The starting design was an 86-residue helical minibinder against the rRNA maturation RNase YbeY from Candidatus Roizmanbacteria.

Target sequence: MIIVNSDPRYHITKKKIKLYASSTLLSLGISDNYDVNIIFVGKRKMKTIAYKYKHENFALPVLTFPYVDDKNEQNKLLGEIFICYPQALLLAAEKEKKVYDMIEQLIEHGIKNLVNET

Starting binder: DKVEKMRDFVKKVVRVIAKNYGIDDKDGKKLLKMAAKVNSKKTKKKVMKKMAKFLIKAFPFDDDEDDEEFVAELLEAIAEKFKELQ

Structure prediction before any mutation:
């Protein structure tokens, strides 16, 4: 199951994002039994997350946190993908893409990172 | 030419915002006209302030302080990109 958390300021369609993420997981051979959390955040929150967990002092466009290996076989969470919406807007402008297309690329990148683990 | 590259980047950002938020053609043309006035560091600052005021009014949100924070985050990111475009 794909869970999407966002903000009213961010012009996104959660249904389309869930469908795209599910399709991407299936294309990589991942069962639809696995969960992925996709969280849209602003620049300030992304900078805080990047500093705390990656020791980076700037807002990245996407960060991924794979579910750490534990022995909880009841938990089917692959991990979490944080997307910085302001950075996605600027990246879309730089690459001359629609914002939605850029967000899809960031989701795909994040999913591939989760699947590829370390 | 750093100023021209910055002006072009600001125009691209304006086009993306206008299309993504459904800003009508009249308001989109005003944003592009503001962006076209970037021709120095001094005018960049003035242009960004005018765009911030306009974006706060143009966004489809009913309120408030969160719009100001979002606009500030965008303006900061644009300024950082200007450093990279040198």
């Amino acid at each position: 199951m794909i869970i999407v958390n966002s903000d009213p300021r961010y012009h996104i369609t959660k249904k389309k994002i869930k469908l795209y993420a599910s399709s991407t997981l299936l294309s990589l051979g991942i069962s639809d039994n696995y969960d992925v959390n996709i969280i849209f955040v602003g620049k300030r929150k992304m900078k805080t997350i990047a500093y705390k967990y990656k020791h980076e002092n700037f807002a990245l466009p996407v960060l991924t946190f794979p579910y750490v290996d534990d022995k909880n076989e009841q938990n089917k969470l692959l991990g979490e993908i944080f997307i910085c919406y302001p950075q996605a807007l600027l990246l879309a402008a730089e690459k001359e893409k629609k914002v939605y297309d850029m967000i899809e690329q960031l989701i795909e990148h994040g999913i591939k990172n989760l699947v590829n683990e370390t | 030419d750093k100023v021209e590259k910055m002006r072009d980047f600001v125009k691209k950002v304006v086009r993306v915002i206008a299309k993504n938020y459904g800003i009508d053609d009249k308001d989109g043309k005003k944003l592009l006209k503001m962006a076209a006035k970037v021709n120095s560091k001094k005018t960049k600052k003035k242009v960004m302030k005018k765009m911030a005021k306009f974006l706060i009014k143009a966004f489809p949100f009913d309120d408030d302080e969160d719009d100001e924070e979002f606009v500030a985050e965008l303006l900061e990111a644009i300024a950082e990109k200007f450093k990279e475009l040198q």

All structures and changes in binding described here were computed, and none was measured.

The binder sat on the target mainly through helices 1 and 4. Its F9, V13, V16, L74, A77 and I78 covered a largely nonpolar helical patch around target P86, L89, L90 and A93. Binder N20, Y21, F61, D66 and F70 gathered around the target's R9–H11 loop and nearby Y85. Acidic residues on helix 4 faced target K43 and R44, while binder K12 and K81 paired with target E96 and E94. This design was the first baseline, replaced whenever a candidate improved on it.

## Candidate 1: V13L/F61L/F70M

Of the baseline and V13L/F61L/F70M, the better predicted binder was the baseline. V13 had rested against target L90 and A93, F61 against R9, and F70 against R9, Y10 and Y85. The variant could not be placed reliably. Losing aromatic surface beside the target loop may have mattered, but the three effects were inseparable.

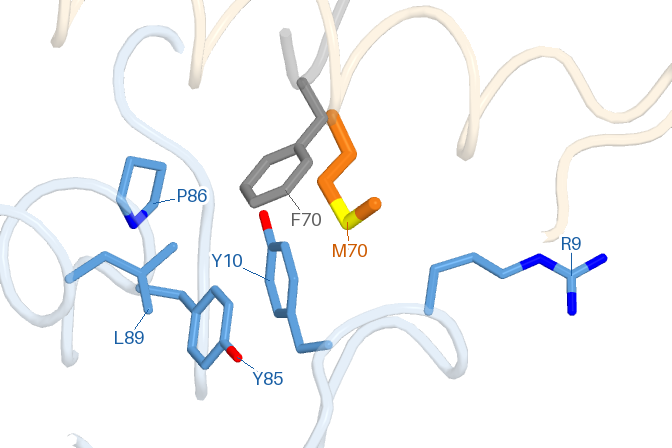
F70M near target R9, Y10 and Y85, with the old side chain gray, the new one orange and target residues blue. Each close-up shows one of several predicted models, with close polar atoms joined by dashes; the description keeps to bonds found in a majority of the models.

## Candidate 2: Y21W/E73G

The modelled interaction with Y21W/E73G suffered badly, and its position on the target was uncertain. Y21 had hydrogen-bonded to the backbone of target R9 and lain against H11, while E73 had touched G42 and K43. Tryptophan lacks tyrosine's hydroxyl, and glycine removes a side chain and tends to destabilize helices, so either could have been responsible.

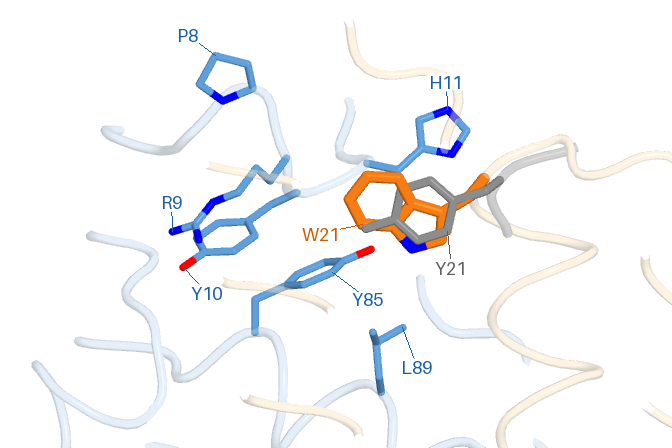
Y21W overlaid on the earlier pose, near target R9, Y10 and H11.

## Candidate 3: Y21W/D67A/F70N

For predicted binding, Y21W/D67A/F70N was very harmful. No dependable placement emerged. D67 had only grazed target R9, so the likelier causes were replacing Y21 again and putting a small polar asparagine where F70 had met target Y10 and Y85.

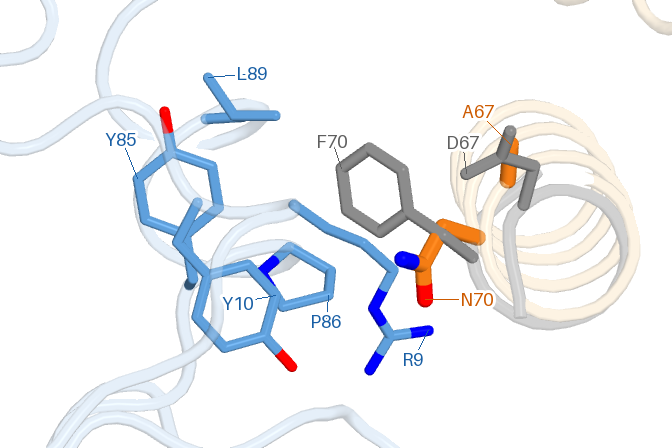
F70N and D67A overlaid on the earlier pose, near target R9, Y10 and Y85.

## Candidate 4: E65D/A77L

E65D/A77L was expected to raise affinity substantially. A77 had reached only target L90, whereas L77 also met K43, P86 and Q87. Binder E73 gained contact with target R44 as well. Position 65 made no lasting contact in either form, so leucine filling spare room was the likely explanation, though it was not tested alone. Both substitutions entered the baseline.

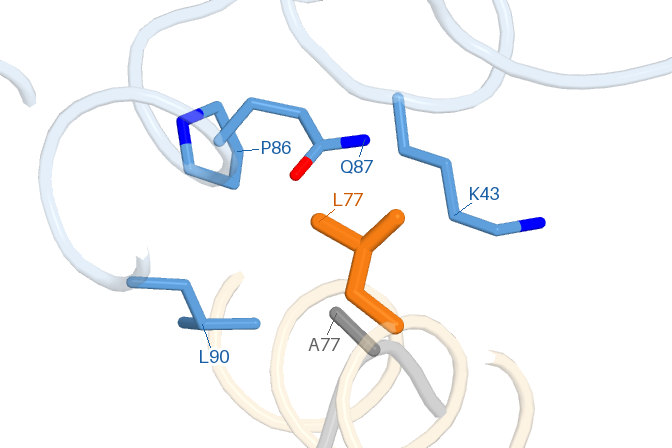
A77L among target K43, P86, Q87 and L90.

## Candidate 5: N20Q/G28K/K81R

The N20Q/G28K/K81R variant was predicted to gain affinity. Q20 kept asparagine's contacts with target H11, Y85 and V99, while lying against H11 and adding a hydrogen bond to its backbone. R81 kept the salt bridge to target E94, hydrogen-bonded to Q87 and touched L90. Position 28 stayed off the interface, and binder L74 lost touch with target L89. Longer reach at 20 and 81 plausibly helped, and all three substitutions were carried forward.

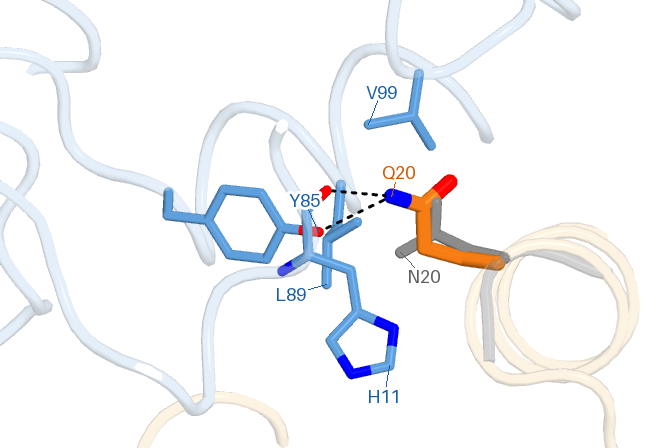
N20Q beside target H11, Y85 and V99.

## Candidate 6: D64I

With D64I, the modelled binder became neither appreciably tighter nor weaker. Neither side chain at this helix 4 position engaged the target consistently, and the baseline stood.

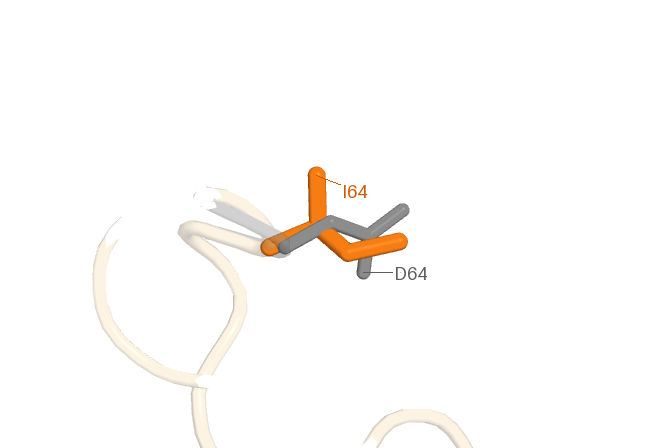
D64I, with no target residue close enough to draw.

## Candidate 7: K12R/F70Y/E73Q

Between the baseline and K12R/F70Y/E73Q, the prediction favored the baseline. R12 gained a hydrogen bond to the backbone of target A93 but lost the salt bridge to E96. Y70 traded target L89 for R9 and P86. Q73 lost glutamate's salt bridge and backbone hydrogen bond to target R44, although binder E69 now paired with that arginine. The lost pairings may have outweighed the gains.

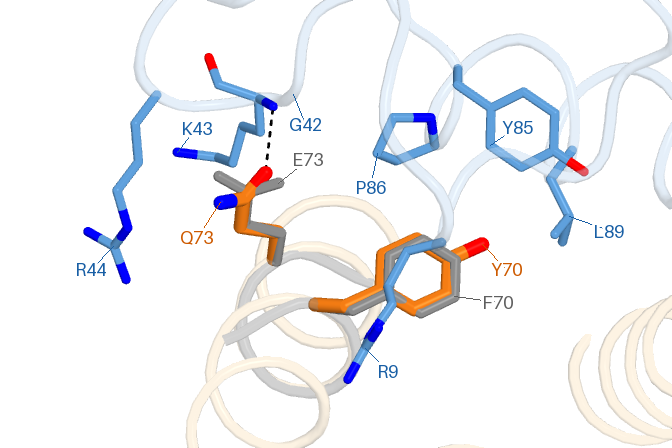
E73Q and F70Y near target K43, R44, Y85 and P86.

## Candidate 8: V13M/Y21K/E80D

The computed interaction with V13M/Y21K/E80D deteriorated sharply, leaving no trustworthy pose. Lysine removed the Y21 ring and brought positive charge toward target R9. Methionine added bulk near target L90 and A93, and aspartate shortened the side chain that had paired with K43. Any of these could have contributed.

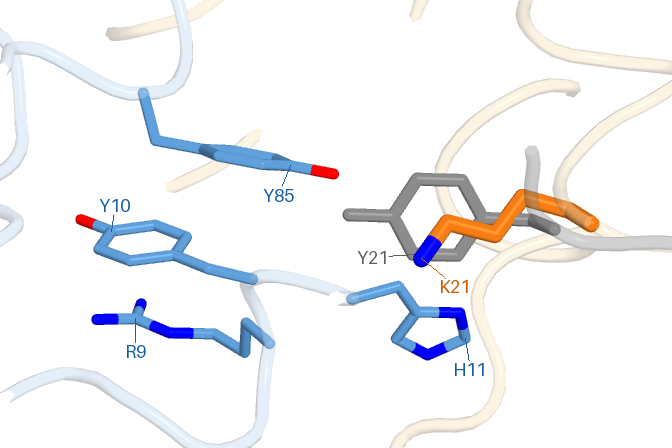
Y21K overlaid on the earlier pose, near target R9, Y10 and H11.

## Candidate 9: F61Y/E73K

F61Y/E73K was highly detrimental to predicted binding. F61 had lain against target R9 and H11, and E73 had bonded to the K43 and R44 backbone and paired with R44. Reversing the charge beside these basic residues was the more obvious suspect, but the variant had no reliable placement to confirm it.

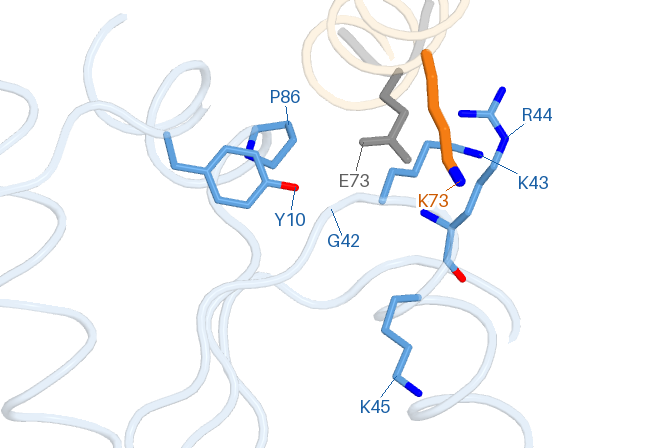
E73K overlaid on the earlier pose, near target G42, K43 and R44.

## Candidate 10: D66V

D66V was expected to leave affinity essentially intact. Valine leaned on target R9 as aspartate had, suggesting that this contact did not need a negative charge. The baseline kept D66.

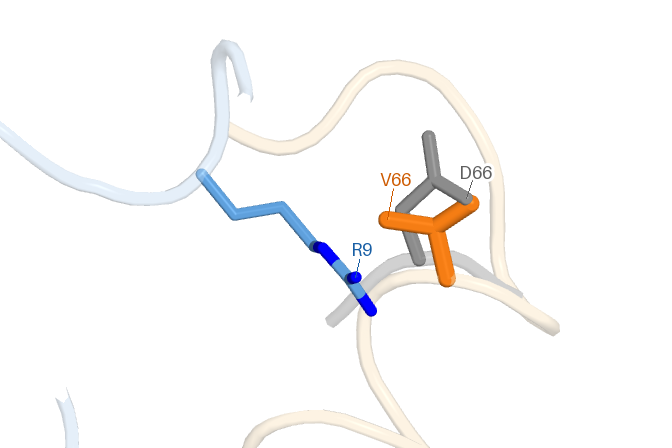
D66V beside target R9.

## Candidate 11: Y21I/F61L

The Y21I/F61L variant was predicted to lose much of its affinity, and its pose was unresolved. Both original rings had flanked the target's R9–H11 loop. Aliphatic replacements could supply neither their flat surfaces nor the hydrogen bond from Y21, which may explain the loss.

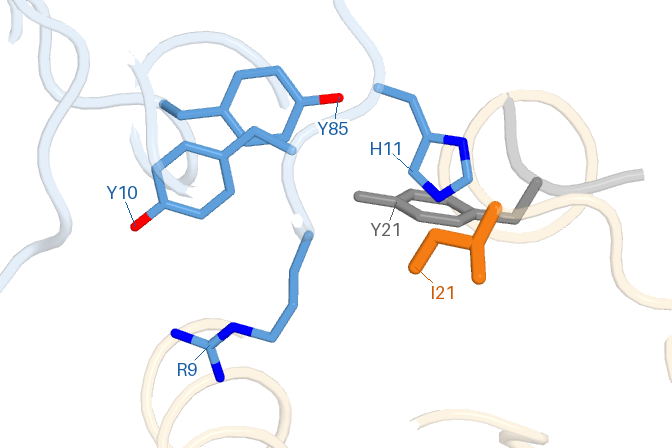
Y21I near target R9, Y10, H11 and Y85.

## Candidate 12: K12F/D66Q/L77Q

Once K12F/D66Q/L77Q was introduced, the predicted binder became far weaker and could not be positioned with confidence. Phenylalanine could not replace the salt bridge from K12 to target E96, and glutamine at 77 put a polar group where leucine had met P86 and L90. Position 66 had tolerated valine, making it a less likely cause.

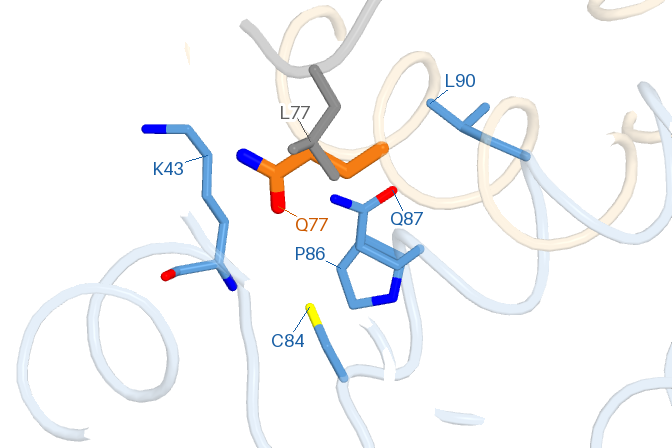
L77Q overlaid on the earlier pose, near target K43, P86, Q87 and L90.

## Candidate 13: D67S

Of the baseline and D67S, the better predicted binder was the variant, which became the new baseline. Neither residue at this helix 4 position made lasting contact with the target. Binder F9 newly touched target A93, but the contacts did not really explain the gain.

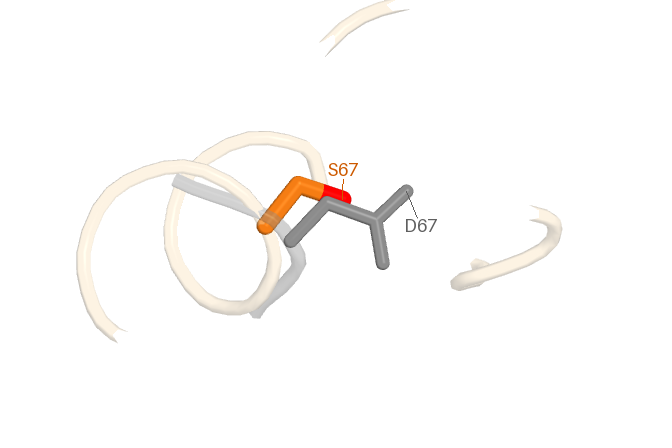
D67S, with no target residue near enough to show.

## Candidate 14: F70W

The modelled interaction with F70W suffered greatly. Tryptophan met the same target residues as phenylalanine: Y10, Y85 and L89. Elsewhere, binder Q20 gained a hydrogen bond to the backbone of target Y10 but no longer lay against H11, F9 left A93, and E69 lost its salt bridge to R9. The larger ring may have nudged its neighbors out of place.

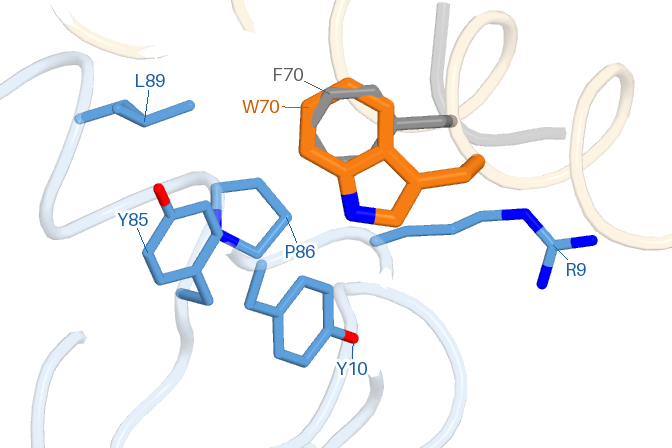
F70W among target Y10, Y85 and L89.

## Candidate 15: E69D

For predicted binding, E69D was inconsequential, and it was not retained. The shorter aspartate gave up the salt bridge to target R9 and only brushed R9 and R44. That pairing apparently contributed little.

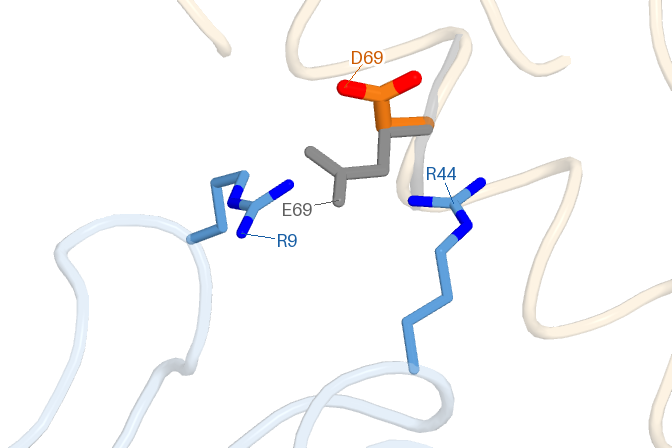
E69D near target R9 and R44.

## Candidate 16: Y21E

Y21E was expected to lower affinity steeply. Glutamate abandoned target R9 and H11 and formed a salt bridge with target K16. Binder Q20 lost its hydrogen bonds to H11, E69 lost R9, and binder V16 gained target A92 and V99. This single substitution suggested that tyrosine held the binder in register with the loop, a role the new charge pair could not replace.

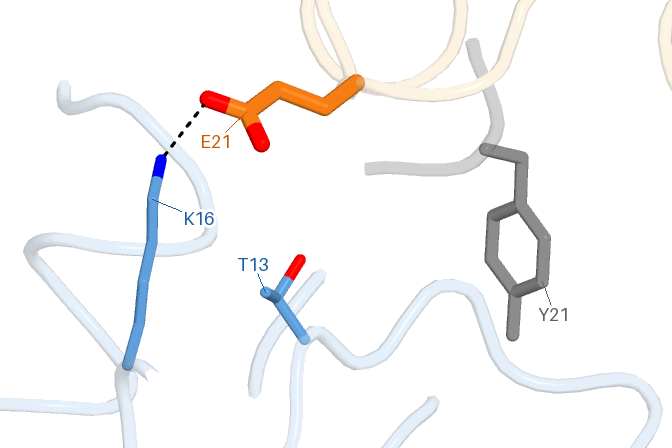
Y21E near target T13 and K16, with the old binder overlaid on the new pose.

## Candidate 17: Y21F/E76I

The Y21F/E76I variant was predicted to lose affinity. F21 lay against target H11 and Y85 but could not hydrogen-bond to the R9 backbone, which binder D66 now engaged. Binder Q20 lost its hold on H11. I76 still touched target K43 but gave up glutamate's salt bridges to K43 and R44. The loss was milder than in other candidates altering Y21, hinting that the ring and the hydroxyl both mattered, though E76I confounded the comparison.

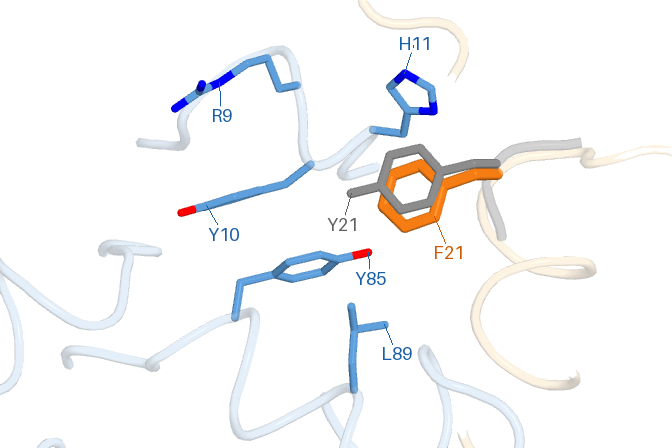
Y21F near target R9, H11 and Y85.

## Candidate 18: R81S

With R81S, the modelled binder became weaker. Serine appeared too short to reach target Q87, L90 or E94, all of which arginine had engaged, and binder F9 also lost target A93. The baseline kept R81.

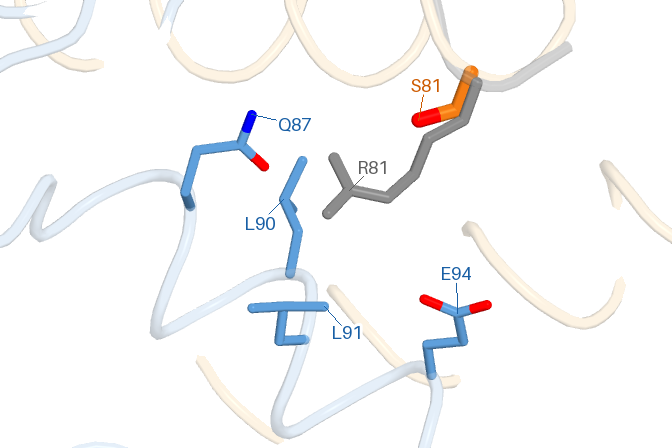
R81S near target Q87, L90 and E94.

## What the target favored

The best design was candidate 13, carrying N20Q/G28K/E65D/D67S/A77L/K81R. It was predicted to bind far better than the start, with a confidently modelled interface.

Final binder: DKVEKMRDFVKKVVRVIAKQYGIDDKDKKKLLKMAAKVNSKKTKKKVMKKMAKFLIKAFPFDDDDDSEEFVAELLELIAERFKELQ

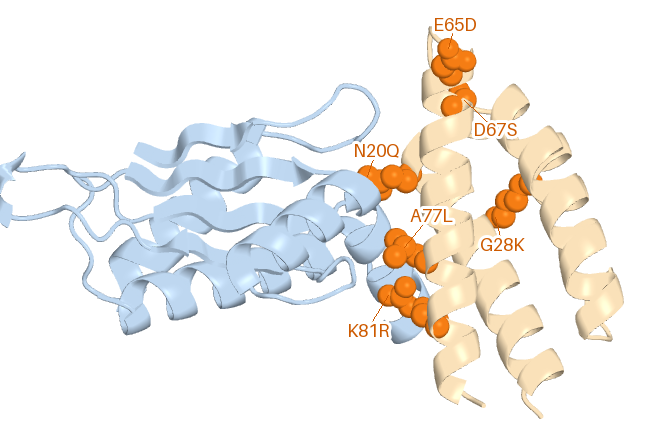
The final complex, with the target pale blue, the binder pale orange and side chains changed from the start as orange spheres.

The predictions favored nonpolar cover over target P86, L90 and A93, supplied by binder F9, V13, V16, L74, I78 and L77, the last arriving with the largest gain. At the target's R9–H11 loop and Y85, they favored tyrosine at binder position 21, hydrogen-bonding glutamine at 20, and phenylalanine at 61 and 70. Around these, they favored complementary charges: binder E73, E76 and E80 facing target K43 and R44, K12 facing E96, and the long R81 reaching Q87 and E94.

Single substitutions argued against glutamate at 21, tryptophan at 70 and serine at 81. Combined substitutions argued, less directly, against any other replacement tried for Y21, F61 or F70, against losing the acid at 73, and against a polar residue at 77. Positions 64, 66 and 69 tolerated the substitutions tested alone, while serine at 67 improved predicted binding without an evident contact of its own.